# Mutating a minibinder against an Oscillospiraceae ubiquitin-like protein

The target was a ubiquitin-like domain-containing protein from Oscillospiraceae.

Target sequence (possibly a single domain): MNSVIVTVKCKNKKDTRDLELPTDIPAKHLSSLIAYALRLDDDLTSVTSKFHLYAEPLGRVLRDDETLEDAGVWDGSILTIL

Starting binder sequence: SMRRELERVLESGLSEKEKYEEMRRILERYGKREDADKIIGFAEKKGYSSRALLTMIFAVLNN

Predicted structure:
Amino acid sequence: MNSVIVTVKCKNKKDTRDLELPTDIPAKHLSSLIAYALRLDDDLTSVTSKFHLYAEPLGRVLRDDETLEDAGVWDGSILTIL
Amino acid sequence: SMRRELERVLESGLSEKEKYEEMRRILERYGKREDADKIIGFAEKKGYSSRALLTMIFAVLNN
């Protein structure tokens, strides 16, 4: 299983965390998983993503069906959860 | 450790259903019942493999 260690930032907090994340999960599911891991949300059952992932190496928000593997995100990348 | 136990289940000869059940039991034994219910339920509803489930578990609980 491929995973990547990234630094995740929350836009309204100064804190950052390093997370080991799966690279083969669509961003819409990954954003929910990250929000849960950071305790920003406790609901993994949402039909739509409440959060989006800004990928600093790409300079853009990941598309809902895009994986980290598709985007080419690598170890040490910074993702901001919006 | 919880990580080592989960990895052993993933690499076992168990069926996918049995791997899910064992991973749940391990998480419950380590006091992660609430997270186990949500993470495993999420992965099960989306049809993810036990390998993907393990990575999700690490993403949530490895901080």
């Amino acid at each position: 299983m491929n995973s990547v260690i990234v630094t995740v930032k929350c836009k309204n907090k100064k804190d950052t965390r390093d997370l080991e994340l799966p690279t083969d999960i669509p961003a819409k599911h990954l954003s929910s998983l990250i929000a849960y891991a950071l305790r920003l949300d406790d609901d993994l059952t949402s039909v739509t993503s409440k959060f989006h992932l800004y990928a600093e190496p790409l300079g853009r928000v990941l598309r809902d069906d895009e994986t980290l593997e598709d985007a080419g995100v690598w170890d040490g990348s910074i993702l901001t959860i919006l | 450790s919880m990580r080592r136990e989960l990895e052993r289940v993933l690499e076992s000869g168990l069926s996918e259903k049995e791997k899910y059940e064992e991973m749940r039991r391990i998480l419950e034994r380590y006091g992660k019942r609430e997270d186990a219910d949500k993470i495993i339920g999420f992965a099960e509803k989306k049809g993810y493999s036990s390998r993907a489930l393990l990575t999700m578990i690490f993403a949530v609980l490895n901080n």

Every structure and effect described here came from computer modelling of the interface, not from measurement.

## 1. F42Y

The first mutation, F42Y in binder helix 3, was predicted to weaken binding. In the starting design, F42 rested against the target's H29 and L44. Tyrosine kept the aromatic ring but added a hydroxyl, which needs both room and a polar partner. The site may have had trouble accommodating the longer side chain, although the variant could not be placed reliably enough to check. The starting design remained the reference, the design on which the next mutation was made and against which it was judged.

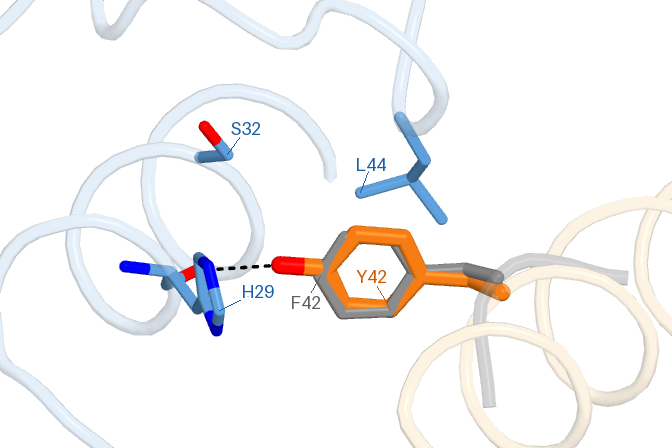
Binder mutation F42Y, with the old side chain in gray, the new one in orange and target residues H29, S32 and L44 in blue. Throughout, dashed lines are the polar contacts of just the one model drawn; a bond that most other predictions lack is treated as absent in the text.

## 2. K38E

The calculation disfavored K38E, also in binder helix 3. The lysine had lain against target Y36 and hydrogen-bonded to the backbone of target D42. A glutamate side chain cannot donate that bond, and it would bring negative charge toward the target's acidic D42 and D43. Either could explain the result, but the variant's binding geometry was uncertain. K38 was kept.

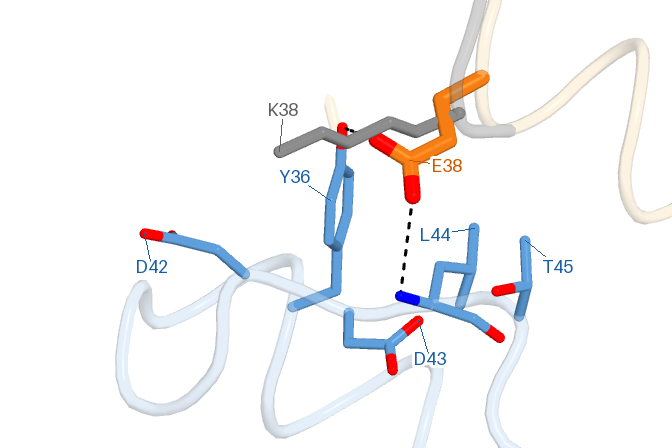
K38E on the binder, shown with target Y36, D42, D43 and L44.

## 3. F58R

With F58R in binder helix 4, predicted binding was essentially unchanged. The phenylalanine had only grazed target E20, whereas the arginine formed a salt bridge with it. Ion pairs often yield little net gain, because both partners give up water and freedom of movement, and that may have applied here. The reference kept F58.

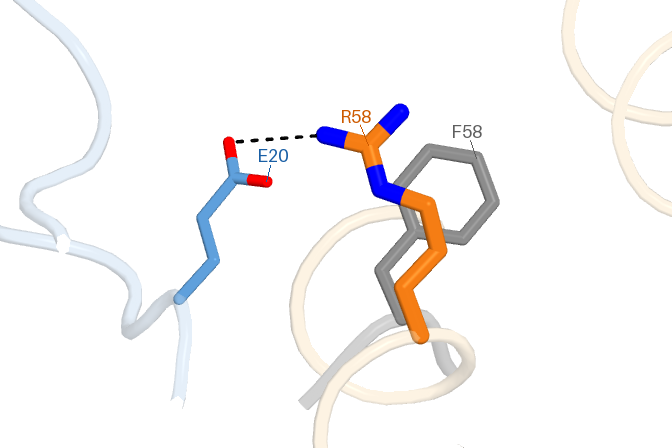
The binder's F58R mutation beside target E20.

## 4. R3P and A52G

Combining R3P in binder helix 1 with A52G in helix 4 reduced predicted binding. R3 had made only a glancing contact with target E20, and A52 had no consistent partner on the target, so lost contacts offered little explanation. No dependable bound arrangement emerged for the variant. Proline and glycine both tend to destabilize helices, which suggested a cost to the binder's own fold, but their effects could not be separated. Both were dropped.

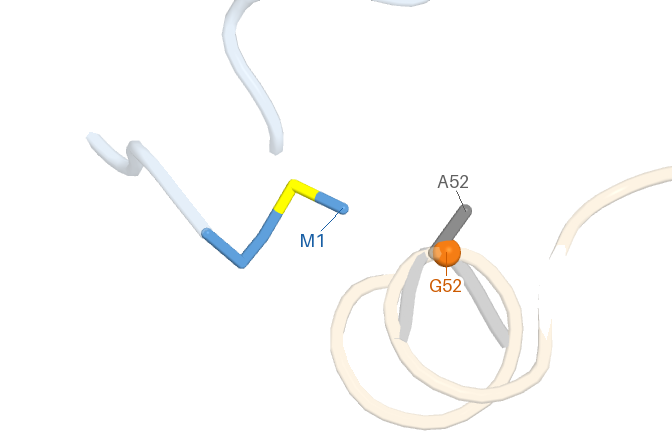
Binder mutation A52G near target M1, with the variant superimposed on the earlier design's pose.

## 5. N63G

N63G, at the binder's C-terminus, was predicted to be tolerated, with no clear gain or loss. The asparagine had brushed target R17 and A37, while the glycine made a hydrogen bond to R17 through its backbone. The terminal side chain therefore seemed dispensable, and a bond from a presumably mobile chain end may have been worth little. The mutation was not carried forward.

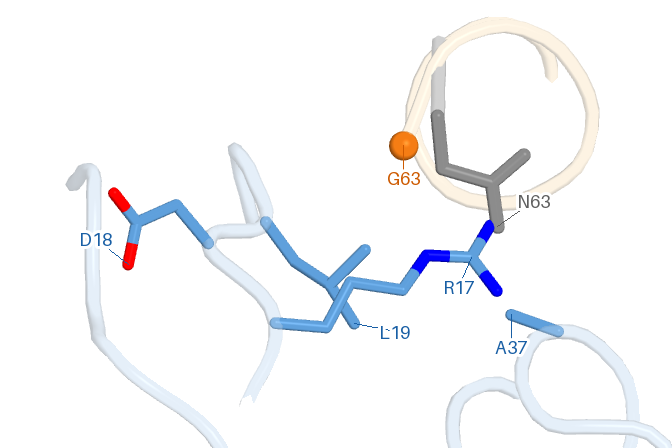
N63G on the binder, with target R17, D18, L19 and A37.

## 6. Y48F

Y48F, in the loop between binder helices 3 and 4, was predicted to strengthen binding. The tyrosine had leaned on target I25 and hydrogen-bonded to target H29. Phenylalanine gave up that bond and packed against both residues, and elsewhere binder R51 gained contact with target N2.

A partly buried hydroxyl has to repay the cost of leaving water, and the bond to H29 may not have done so. A purely nonpolar ring apparently suited this patch better. The variant became the reference.

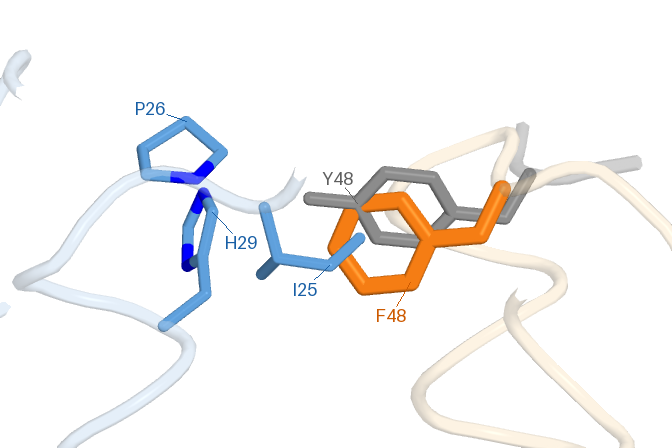
Binder mutation Y48F alongside target I25, P26 and H29.

## 7. T55I

The calculation was indifferent to T55I in binder helix 4. Threonine already sat against target E20, L21 and P22, and isoleucine kept those contacts while also reaching target S3. Both side chains are beta-branched, so they may have filled the space in much the same way, with the extra reach adding little. T55 stayed in the reference.

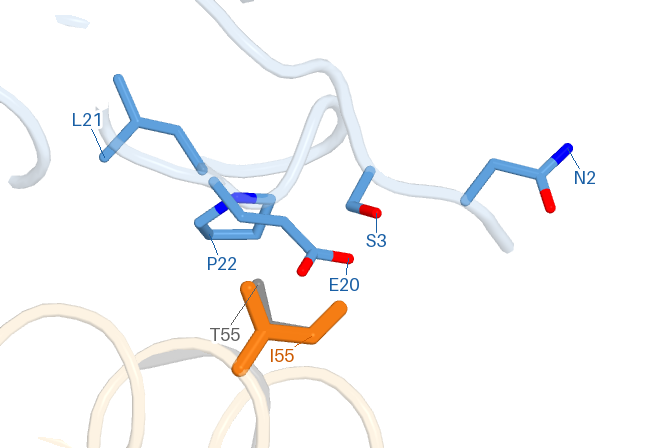
T55I on the binder among target S3, E20, L21 and P22.

## 8. K38D and K46E

Together, K38D and K46E in binder helix 3 were predicted to be severely damaging. In the reference, K38 had contacted target Y36 and bonded to the backbone of target D42, while K46 lay against target H29. The variant had no trustworthy placement on the target.

The earlier K38E result cast suspicion on K38D, which again put an acid near an acidic target loop, this time on an even shorter side chain. The pair did not reveal what K46E did alone, and the variant was discarded.

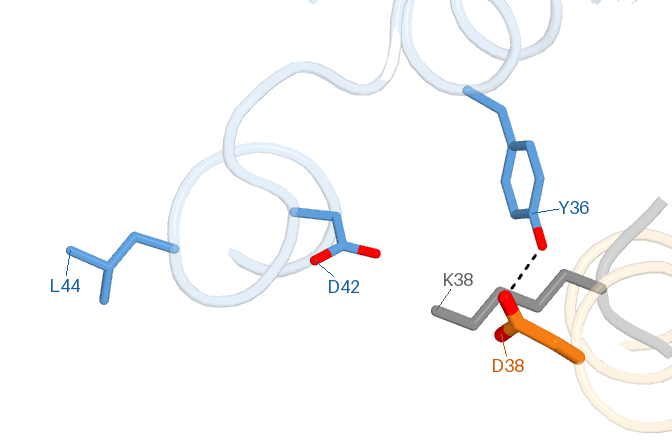
The binder's K38D mutation with target Y36, D42 and L44.

## 9. D35N and F48R

Predicted binding was sharply reduced by D35N in binder helix 3 combined with F48R in the following loop. D35 had hydrogen-bonded to target Y36, and F48 had covered target I25 and H29. Asparagine removed a charge but could in principle still hydrogen-bond, whereas arginine introduced a charge where a nonpolar ring had been favored. F48R thus looked the harsher change on chemical grounds, but neither mutation was isolated and the modelled complex was too uncertain to interpret. Neither was retained.

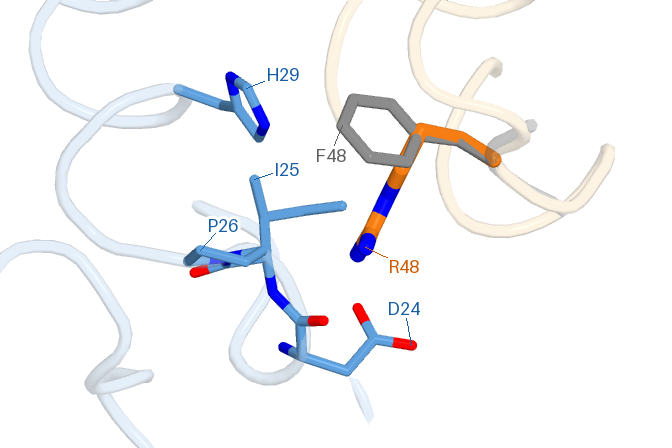
Binder mutation F48R with target D24, I25, P26 and H29, the variant overlaid on the earlier design's pose.

## 10. K46E and F58R

Predicted binding was improved by K46E in binder helix 3 combined with F58R in helix 4. K46 had simply rested on target H29, and the glutamate added a hydrogen bond to that contact. F58 had no persistent target contact in the reference, and the arginine only just reached target E20.

A carboxylate can accept a hydrogen bond from a histidine ring, which made E46 a plausible source of the gain, especially as F58R alone had been neutral. That test had used an earlier reference, however, so the credit belonged to the pair. Both mutations joined Y48F in the new reference.

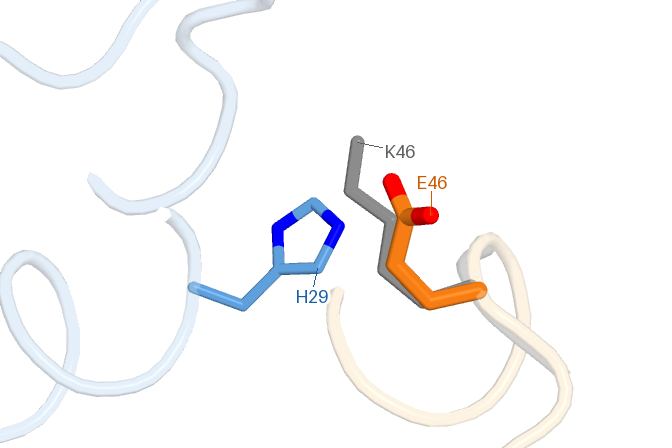
K46E on the binder next to target H29.

## 11. K38E and R51E

The variant carrying K38E in binder helix 3 and R51E in helix 4 was disfavored by the calculation. E38 still lay against target Y36 and L44, but it traded the lysine's bond to the target D42 backbone for one to the L44 backbone, and its charge came close to that of target D43. R51 had packed against target N2, whereas E51 merely skimmed M1 and N2.

Repulsion from D43 fitted the earlier results with acids at binder position 38, though the looser contact at position 51 may also have contributed. The reference did not change.

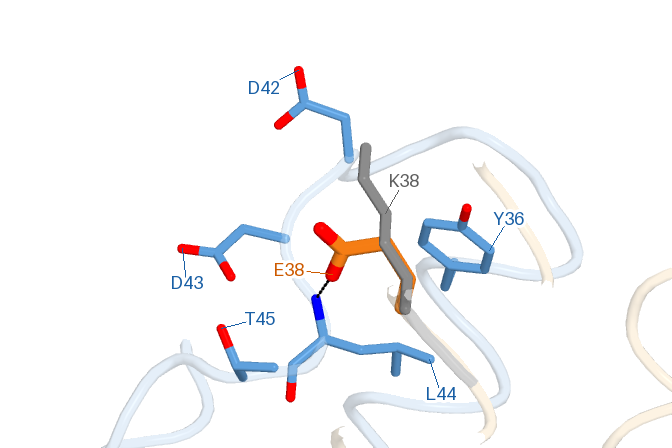
Binder mutation K38E with target Y36 and the stretch from D42 to T45.

## 12. A59L

A59L in binder helix 4 was predicted to weaken binding greatly. The alanine had lightly touched target R17, L19, E20, L21 and A37. Leucine pressed against target L19, L21, L33 and A37, on paper a good hydrophobic match.

The rest of the interface shifted, however. Binder D35 lost a salt bridge to target R39, binder K38 lost its bond to the target D42 backbone, and binder R51 moved from target N2 to M1. New contacts from binder F42 to target L33 and from binder M56 to target I25 did not compensate. The larger side chain probably acted as a wedge where the surfaces were already close. A59 was kept.

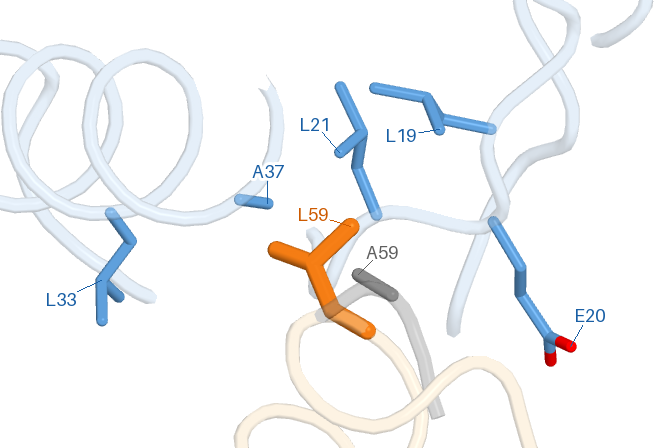
A59L on the binder facing target L19, L21, L33 and A37.

## 13. E46N

The calculation strongly disfavored E46N in binder helix 3. Glutamate had both packed against target H29 and hydrogen-bonded to it. Asparagine is also polar, but it is shorter and uncharged, and it is less comfortable in a helix than either glutamate or the original lysine. Lost reach or helix stability might have been responsible, although no reliable complex was available to show it. The reference retained E46.

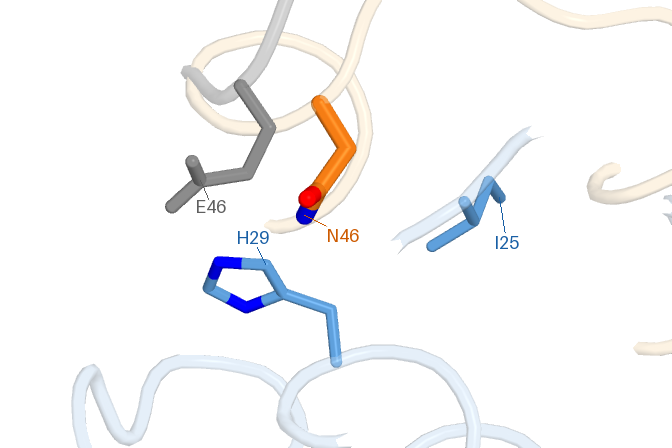
The binder's E46N mutation near target I25 and H29.

## 14. K38I

Introducing K38I into binder helix 3 reduced predicted binding. Isoleucine preserved the packing against target Y36 and L44 but lacked the hydrogen bond to the target D42 backbone. Since no negative charge had been added, repulsion could not account for every loss at this position. Lysine seemed to do two jobs, packing with its carbon chain and bonding with its charged tip, and it stayed in place.

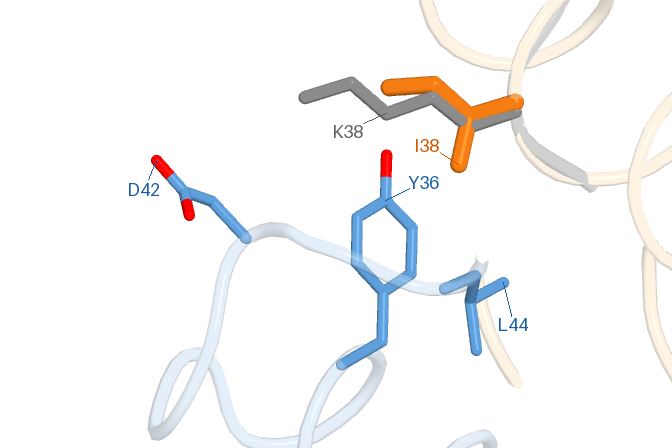
K38I on the binder, drawn with target Y36, D42 and L44.

## 15. A52W and T55Y

A52W and T55Y, both in binder helix 4, were together predicted to be highly damaging. A52 had sat just within reach of target P22, D24 and I25, and T55 had lain against target E20, L21 and P22. Large aromatic side chains on successive helical turns may have held the helix away from this surface. The variant's position on the target was unresolved, so crowding remained an inference and could not be assigned to either mutation. Both were left behind.

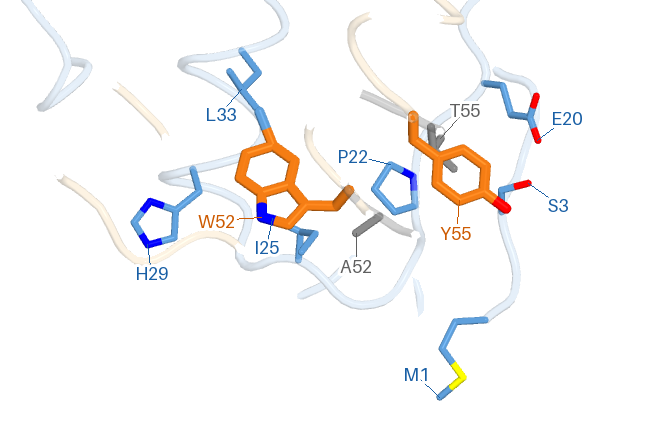
Binder mutations A52W and T55Y with target residues including S3, E20, P22 and I25.

## 16. K38Y

Predicted binding was much reduced with K38Y in binder helix 3. Tyrosine maintained contact with target Y36 and L44, but it hydrogen-bonded to the backbone of target S32 instead of D42. As with isoleucine, keeping the packing was not enough, and a bond to a different partner did not rescue it. The rigid ring may also have fitted less easily than a flexible, positively charged lysine. The reference again kept K38.

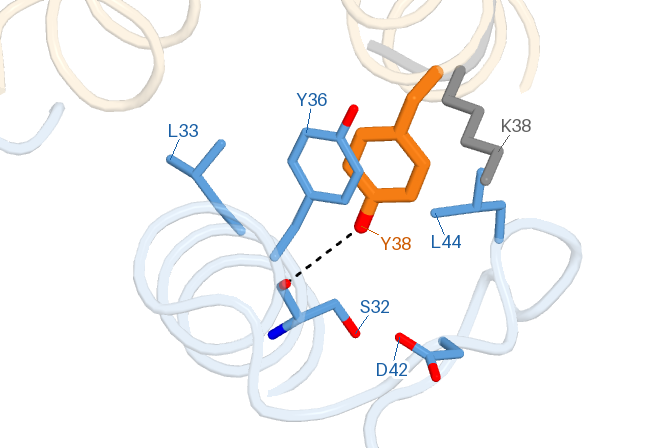
K38Y on the binder amid target S32, Y36, D42 and L44.

## 17. F42L

F42L in binder helix 3 was predicted to strengthen binding greatly. Phenylalanine had contacted target H29 and L44, while leucine retained only H29. Elsewhere, binder F48 gained contact with target P26.

The shorter contact list at position 42 did not itself explain so large a gain. One possibility was that the smaller side chain let the end of helix 3 and the adjoining loop settle more snugly around target H29 and P26. This variant became the reference.

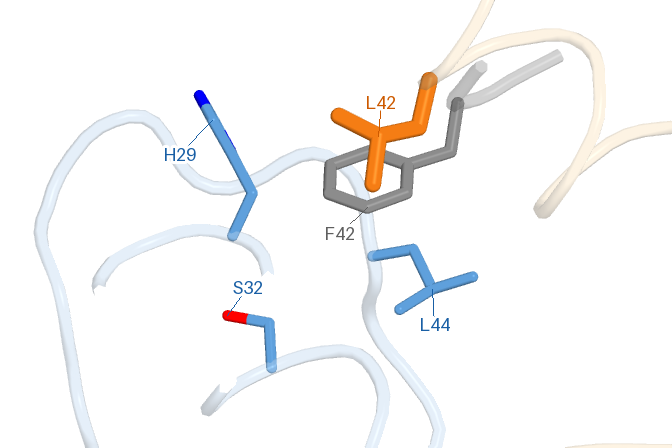
Binder mutation F42L beside target H29, S32 and L44.

## 18. L42Y

L42Y, at the same helix 3 position of the binder, was heavily disfavored by the calculation. Where leucine had touched only target H29, tyrosine hydrogen-bonded to H29 and packed against target H29, L33 and L44. Binder M56 also gained contact with target P22, but binder F48 lost its contact with target P26.

Across the variants at position 42, leucine ranked above phenylalanine and phenylalanine above tyrosine. That order suggested that bulk here cost more in overall fit than it earned in local contacts. L42 was retained.

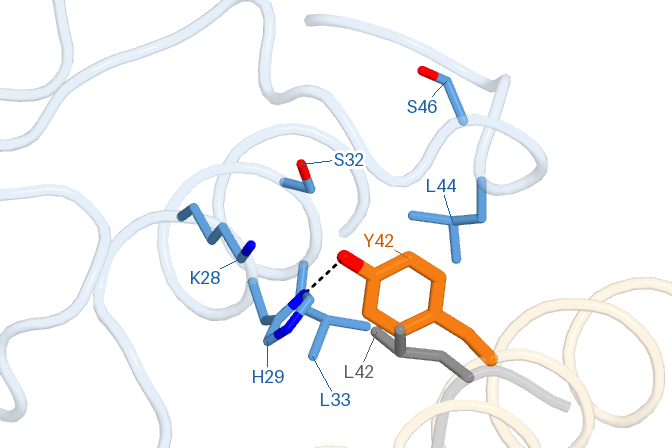
L42Y on the binder, shown with target residues including H29, L33 and L44.

## The final design

The best design was variant 17, which carried F42L, K46E, Y48F and F58R. Its predicted binding was greatly improved over the starting design, and its interface was modelled with confidence.

Final binder sequence: SMRRELERVLESGLSEKEKYEEMRRILERYGKREDADKIIGLAEKEGFSSRALLTMIRAVLNN

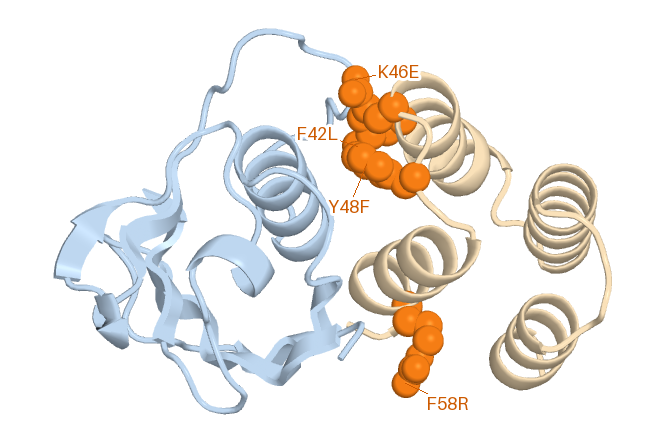
The whole final complex, with the target in pale blue, the binder in pale orange and the side chains that differ from the start as orange spheres.

## What this target wants from a binder

The predicted gains clustered around target I25, P26 and H29. There the calculation favored a medium-sized aliphatic residue, leucine, at binder position 42, a glutamate able to hydrogen-bond to H29 at position 46, and a nonpolar phenylalanine at position 48. It disfavored aromatic rings at 42, asparagine at 46 and the tyrosine hydroxyl at 48.

Beside target Y36 and the acidic loop containing D42 and D43, the predictions favored lysine at binder position 38, which combined packing, positive charge and a hydrogen bond to the target backbone. Every variant with an acidic, branched or aromatic replacement fared worse. Binder D35 also bonded to Y36, but was never mutated alone.

Along binder helix 4, the predictions favored keeping alanine at 59 and accepted either threonine or isoleucine at 55, against target E20, L21 and P22. Leucine at 59 and paired aromatics at 52 and 55 were changes to avoid. Binder M56 and V60 covered the hydrophobic surface formed by target L33, Y36 and A37, although neither was varied. Binder R51 bonded to target N2 and binder R58 formed a salt bridge with target E20 in the final model, but neither arginine was shown to help by itself.

Overall, the predictions favored side chains that fitted without disturbing their neighbors, and an added hydrogen bond, salt bridge or hydrophobic contact did not reliably improve predicted binding.